Substitutions in a nanobody designed against a DUF7352 domain protein

The target was a DUF7352 domain-containing protein from Candidatus Woesebacteria bacterium RBG_13_36_22, and the sequence used may represent a single domain. The binding site combined loops and strands with a helical segment. No measurements enter this account; all structures and effects are predictions.

Target sequence: MKTIWKYKLSLDNSNDISVPYASQNIRIPIRSVILDVQEQRGIPCLWALVEDTNKIVERHIRIYGTGHKIDQFDQHVYIGTFQFHDYGLVFHVFEFIDK

Starting nanobody sequence: QVQLVESGGGLVQAGDSLRLSCAASGRTSSLLTVAWFRQAPGKEREFVAAIILKIGFTYYADSVRGRFTISKDNAKNTVNLRMNSLKSEDTAIYYCAADEKAYDYDELRPENFDYWGQGTQVTVSS

Computed backbone of the complex, before any changes:
């Protein structure tokens, strides 16, 4: 079935202090189309169009604040920008293509 | 009214580790950002690390990234700075600062913080 799934993202970047971004993998059906990112009720979320019978793969998500240098920029595919409105912070979400 | 007290400074050799703590007291529930700044002799106070308390997002100055870790200890109501692989260039007075606003990386400057500790000396000998 083609449908839209929601993925909760984390801004906790305490597990890798060597980089200026929060990093995580999402488990998502292969060939899914990432639609948008937004904050919803205090939680950053990503929506994707999926075929729910397809095999699950991992896709790599990186979240940057504003003002950081972005290394390997050519390997980043922009997804979206959202405001964490209760705090006045702006975050930028990319997919990282390792290959 | 918020009071901040730093602890954990001292004299160490290059390559050693230290752990600084910042204890907050008073009306702390409105705090959003805790940051560490440092000031070497003859220099201006510079940003070191920050944590956005409610979401856990952390920032690091380029000079300390990969070596220093800022973290929150909820049980003790403290924010800690673990400093690994210390260099002589890290010698400074380290200040804990806090504010009721959150900031982007390029806004982490001393003039934006309302609450300050008295500082703790860190000295790194070669």
């Amino acid at each position: 079935m083609k449908t839209i799934w929601k993925y909760k993202l984390s801004l906790d970047n305490s597990n890798d202090i060597s980089v200026p971004y929060a990093s995580q993998n999402i488990r998502i059906p292969i060939r899914s189309v990432i639609l948008d990112v937004q904050e919803q009720r205090g939680i950053p979320c990503l929506w994707a169009l999926v075929e729910d019978t397809n095999k699950i793969v991992e896709r790599h998500i990186r979240i940057y604040g504003t003002g950081h240098k972005i290394d390997q920029f050519d390997q980043h595919v922009y997804i979206g920008t959202f405001q964490f409105h209760d705090y006045g912070l702006v975050f930028h979400v990319f997919e990282f293509i390792d290959k | 009214q918020v009071q901040l007290v730093e602890s954990g400074g001292g004299l160490v050799q290059a390559g050693d580790s230290l752990r600084l703590s910042c204890a907050a007291s008073g009306r702390t529930s409105s705090l959003l950002t805790v940051a560490w700044f440092r000031q070497a002799p003859g220099k201006e106070r510079e940003f070191v690390a920050a944590i956005i308390l409610k979401i856990g997002f952390t920032y690091y100055a380029d000079s300390v990234r990969g070596r220093f870790t800022i973290s929150k200890d909820n049980a003790k109501n403290t924010v800690n700075l673990r400093m690994n692989s210390l260099k002589s260039e890290d010698t400074a007075i380290y200040y804990c600062a806090a504010d009721e606003k959150a900031y982007d990386y390029d806004e982490l400057r001393p003039e934006n913080f309302d609450y300050w500790g008295q500082g703790t000396q860190v000295t790194v000998s070669s």

Numbering is sequential along each chain, without an antibody scheme. The starting nanobody, which served as the first lead, used CDR2 to contact target Leu11, Asn13, His68, Phe84, Tyr87, Leu89 and Phe91. CDR1 also touched target Tyr87, CDR3 met Thr66, His68 and Leu89, and the framework lay against Ile17, Ser18 and Val19. All substitutions were made in the nanobody.

The first design, Tyr105→Pro, changed a CDR3 residue that lay against target His68 and formed a backbone-to-backbone hydrogen bond with Thr66. Its predicted binding trailed that of the current lead by a wide margin. The complex could not be modelled reliably. Proline removes the aromatic ring and constrains the backbone, which together may have unseated the loop.

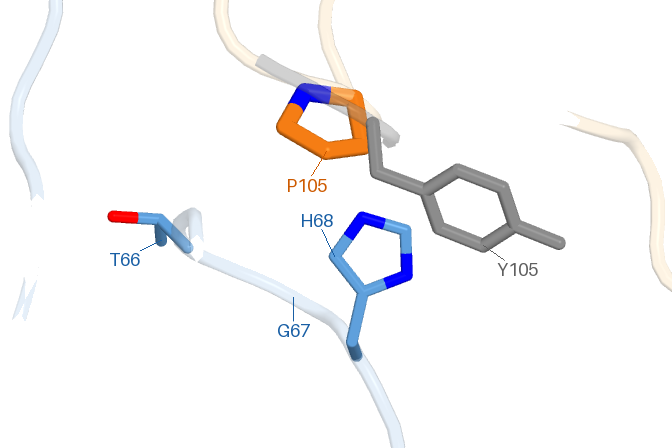
Tyr105→Pro near target Thr66, Gly67 and His68, with the old side chain in gray, the new one in orange and target residues in blue. The close-ups each come from a single predicted structure, whose polar contacts are dashed; only those that persist from model to model count as bonds in the text.

Ala102→Tyr replaced a CDR3 methyl group resting on target Leu89. With this substitution, the modelled interaction was undermined. No dependable binding arrangement emerged, possibly because the ring needed more room than was available.

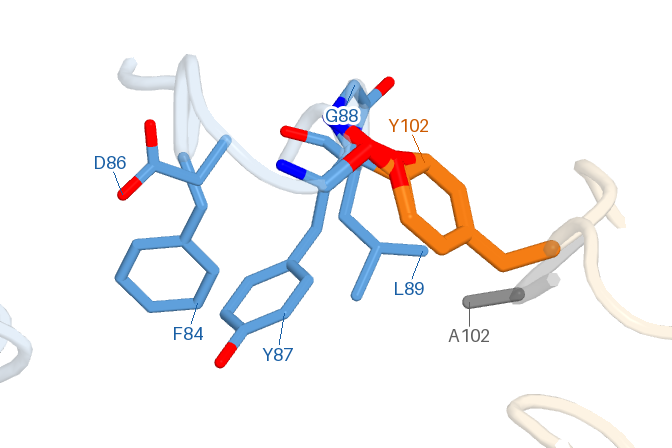
Ala102→Tyr with target Phe84, Tyr87 and Leu89 among the surrounding residues.

Asp104→Tyr concerned a CDR3 residue in contact with target Thr66. It was predicted to hurt binding. The nanobody's placement became uncertain, so lost charge and added bulk could not be distinguished as causes.

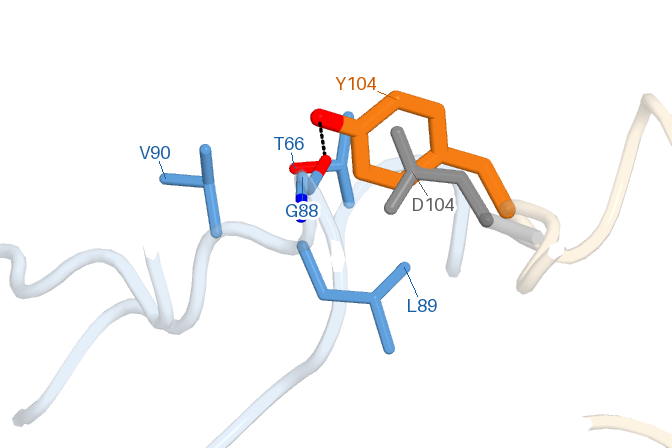
Asp104→Tyr near target Thr66, Gly88, Leu89 and Val90.

Gly56→Leu added a side chain to a CDR2 position that only grazed target Asn13. The variant was expected to bind about as well as the current lead, which was retained. Leucine merely brushed target Asp12 and Asn13, suggesting that it found little surface to cover, although nanobody Tyr105 picked up a contact with target Gly67.

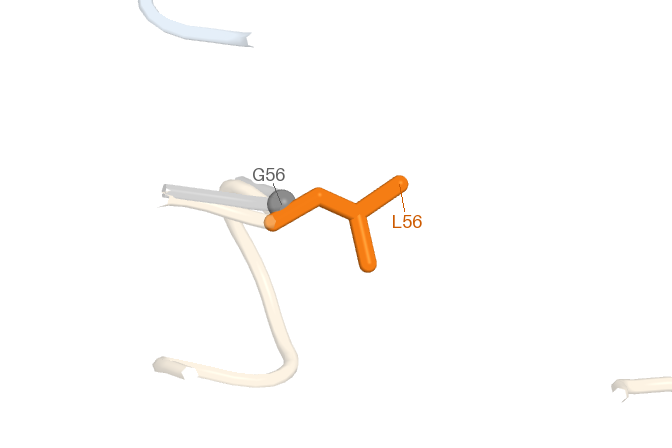
Gly56→Leu, with no target residue close enough to be drawn.

Phe57→Trp enlarged a CDR2 ring that sat against target Leu11, Asn13 and Phe91. Predicted binding surpassed that of the current lead, and Trp57 was carried forward. The indole kept those contacts and also reached target Ala22 and Tyr64, while nanobody Tyr105 gained contact with target Gly67. The larger ring probably filled this mostly hydrophobic patch more completely.

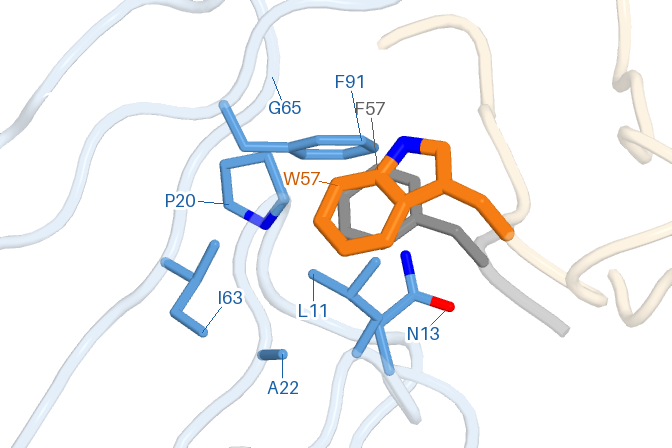
Phe57→Trp among target residues including Leu11, Asn13, Ala22 and Phe91.

Ala102→Ile returned to the small CDR3 residue beside target Leu89. The substitution weakened the computed interaction relative to the current lead, now bearing Trp57. Isoleucine touched target Tyr87 as well as Leu89, so the contacts alone did not explain the loss. Together with the tyrosine result, it suggested that bulk here crowded the interface.

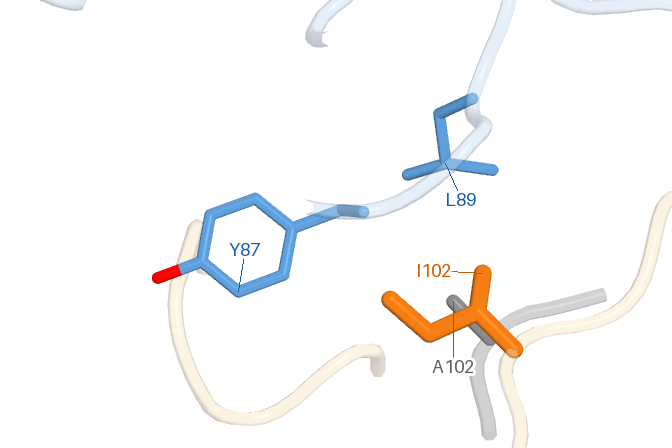
Ala102→Ile beside target Tyr87 and Leu89.

Tyr105→Trp altered the CDR3 residue that now covered target Gly67 and His68 while bonding to the Thr66 backbone. It made no appreciable difference to predicted binding and was not adopted. Tryptophan stayed on Gly67 and His68 but lost the hydrogen bond. Either that bond was dispensable or the broader ring compensated for it.

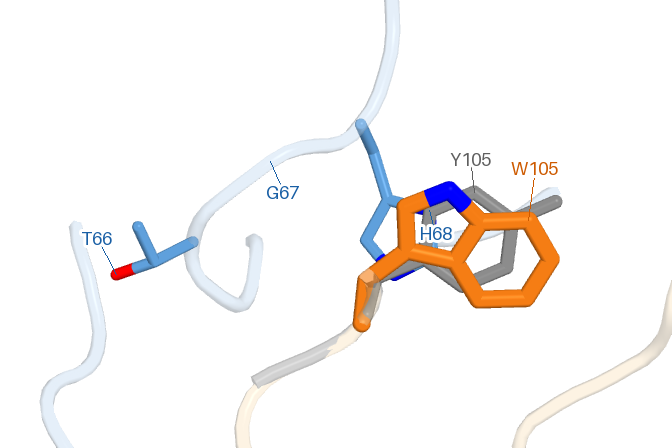
Tyr105→Trp alongside target Thr66, Gly67 and His68.

Trp57→Arg placed a positive charge where the CDR2 indole met target Leu11, Asn13, Ala22, Tyr64 and Phe91. Next to the current lead, the variant was predicted to bind far worse. Modelling gave no trustworthy complex. Arginine is long, but its charged tip would be costly to bury among largely nonpolar neighbours.

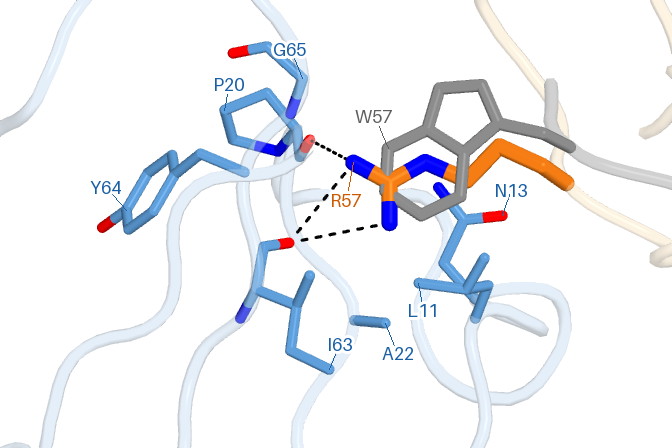
Trp57→Arg among target residues including Leu11, Asn13, Ala22 and Tyr64.

Trp57→Asn exchanged the same ring, lodged against target Leu11, Phe91 and their neighbours, for a short amide. Computed binding fell far behind that of the current lead. The binding orientation was again unresolved, which suggested that a neutral polar group was no more suitable than a charged one.

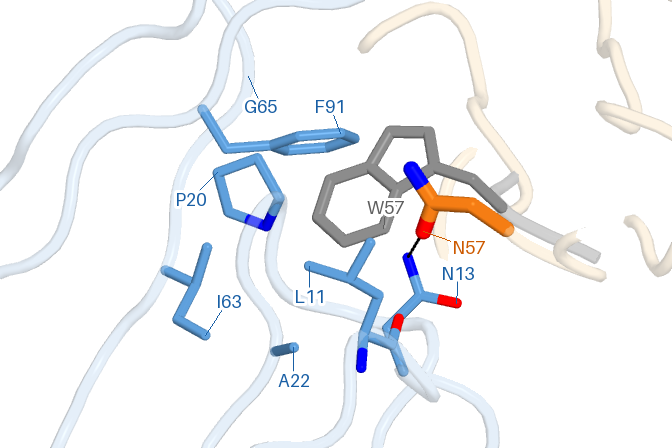
Trp57→Asn with target Leu11, Asn13, Ala22 and Phe91 nearby.

Trp57→Ser left a small hydroxyl side chain in place of the indole that reached target Ala22 and Tyr64. As a result, the predicted interaction was severely undermined. No reliable arrangement was found, and serine presumably left most of the patch uncovered.

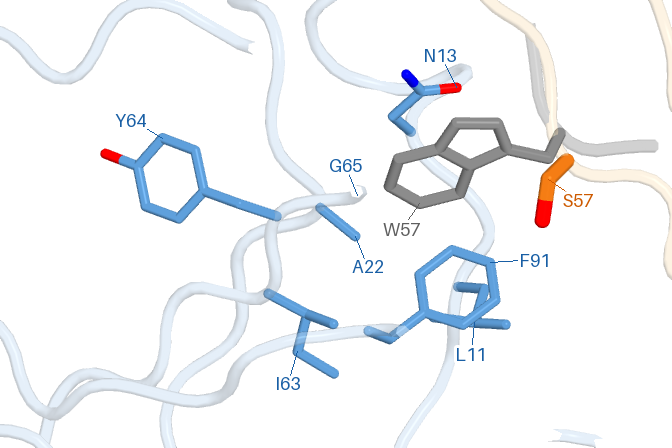
Trp57→Ser near target Leu11, Asn13, Ala22, Tyr64 and Phe91.

Tyr105→Asn addressed the CDR3 ring over target Gly67 and His68 and its backbone link to Thr66. The change was expected to impair binding. Asparagine kept only the His68 contact. Since tryptophan had also lost the hydrogen bond without penalty, the missing aromatic surface was the likelier cause.

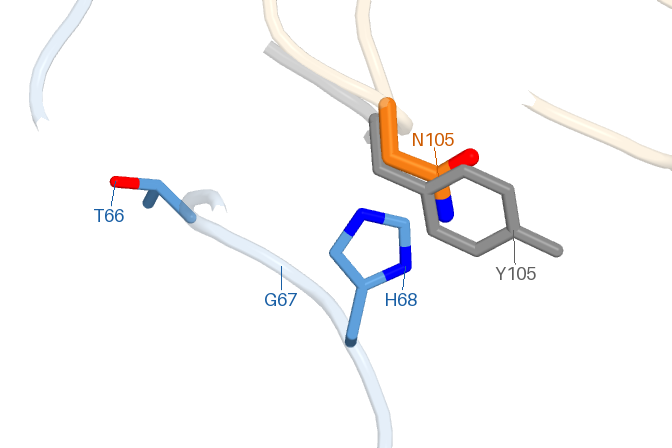
Tyr105→Asn beside target Thr66, Gly67 and His68.

Trp57→Thr put a small, branched residue at the CDR2 position facing target Leu11, Asn13, Ala22, Tyr64 and Phe91. Compared with the current lead, it bound much more poorly in the prediction. The complex remained ill defined; one methyl group apparently could not stand in for an aromatic ring.

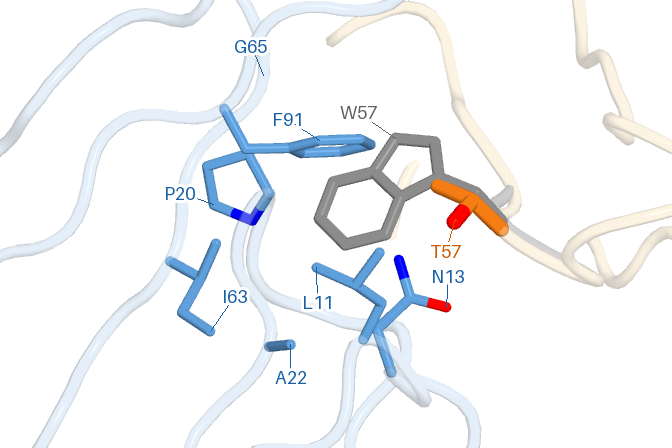
Trp57→Thr among target residues including Leu11, Asn13, Ala22 and Phe91.

Gly56→Ser revisited the CDR2 position at the fringe of target Asn13. Modelled binding resembled that of the current lead, so glycine stayed. Serine made no persistent target contact, consistent with a side chain at this position lying mostly outside the interface.

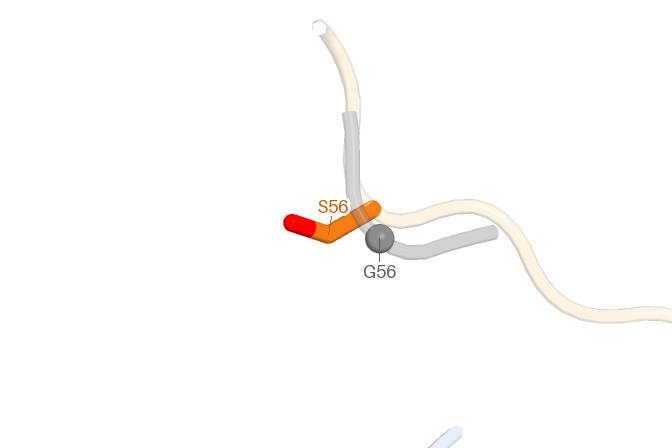
Gly56→Ser, with no target residue within drawing range.

Tyr103→Trp enlarged a CDR3 residue that scarcely reached target Leu89. The substitution left the predicted interaction essentially undisturbed and was not retained. Tryptophan was equally marginal to Leu89, so its extra surface probably went unused.

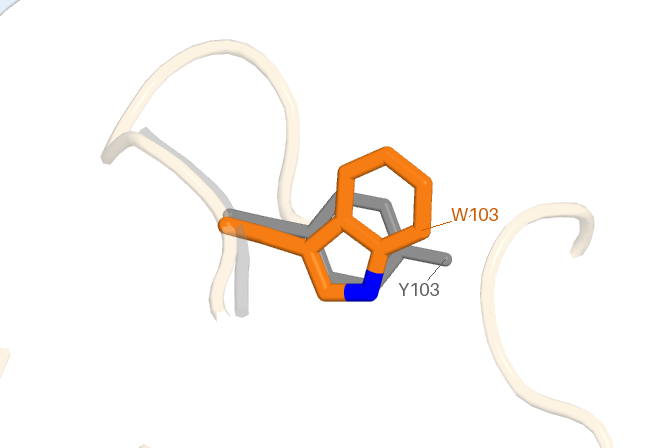
Tyr103→Trp, with no target residue near enough to appear.

Tyr105→Ser shortened the CDR3 residue that engaged target Thr66, Gly67 and His68. It reduced predicted binding. Serine formed a hydrogen bond to the Thr66 backbone but no longer covered Gly67 or His68, and nanobody Asp104 lost its contact with Thr66. A polar contact seemed insufficient to replace the ring's packing.

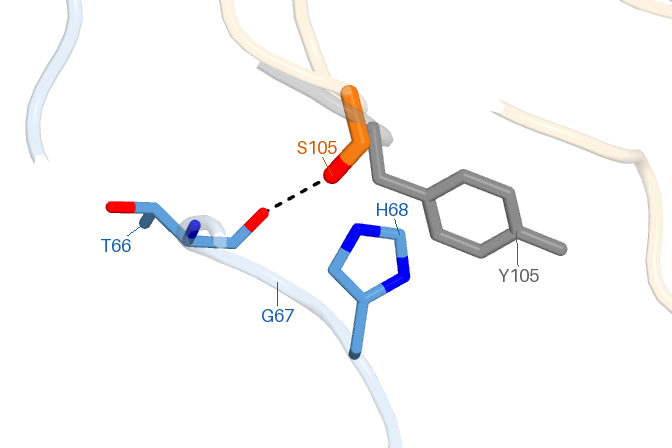
Tyr105→Ser near target Thr66, Gly67 and His68.

Thr58→Val exchanged a hydroxyl for a methyl in a CDR2 residue that hydrogen-bonded to target Asn13 through both backbone and side chain. Next to the current lead, this variant was predicted to bind better, and it became the new lead. Valine preserved the backbone bond and rested against Asn13. The hydroxyl's bond may have barely repaid the cost of shedding water, making a similarly shaped nonpolar group preferable.

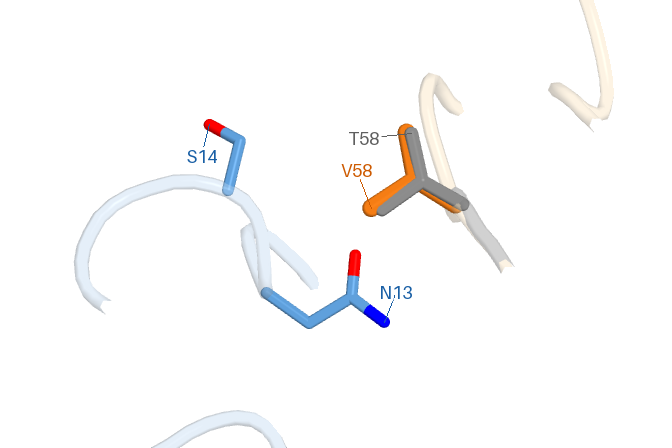
Thr58→Val beside target Asn13 and Ser14.

The best design overall was Phe57→Trp + Thr58→Val. It was predicted to bind far better than the starting nanobody, and its interface was modelled with confidence.

Final nanobody sequence: QVQLVESGGGLVQAGDSLRLSCAASGRTSSLLTVAWFRQAPGKEREFVAAIILKIGWVYYADSVRGRFTISKDNAKNTVNLRMNSLKSEDTAIYYCAADEKAYDYDELRPENFDYWGQGTQVTVSS

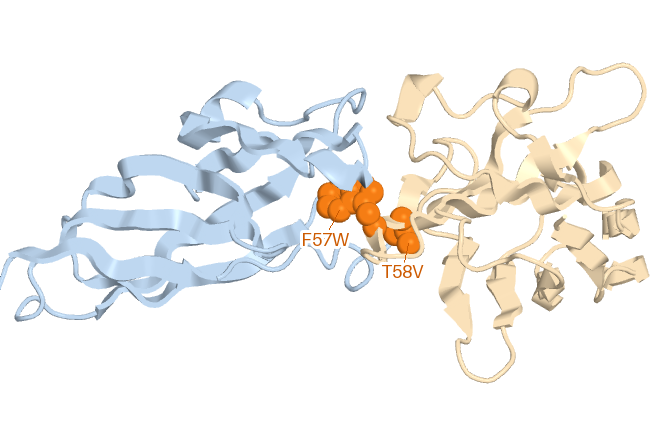
The whole final complex, with the target in pale blue, the nanobody in pale orange and the Phe57→Trp + Thr58→Val side chains as orange spheres.

The predictions favored a large aromatic residue at nanobody position 57, with tryptophan best covering target Leu11, Asn13, Ala22, Tyr64 and Phe91. They also favored valine at 58 with its backbone bonded to target Asn13, and tyrosine or tryptophan at 105 over target Gly67 and His68. Alanine at 102 and aspartate at 104 outperformed the larger replacements tried, while changes at 56 and 103 had little effect. Untested contacts completed the interface, notably nanobody Leu32, Ile52, Lys54 and Ile55 around target Phe84, Tyr87, Leu89 and Phe91, and the framework along target Ile17 to Val19. The predictions argued against charged or small polar residues at 57, proline or small polar residues at 105, and added bulk at 102 or tyrosine at 104.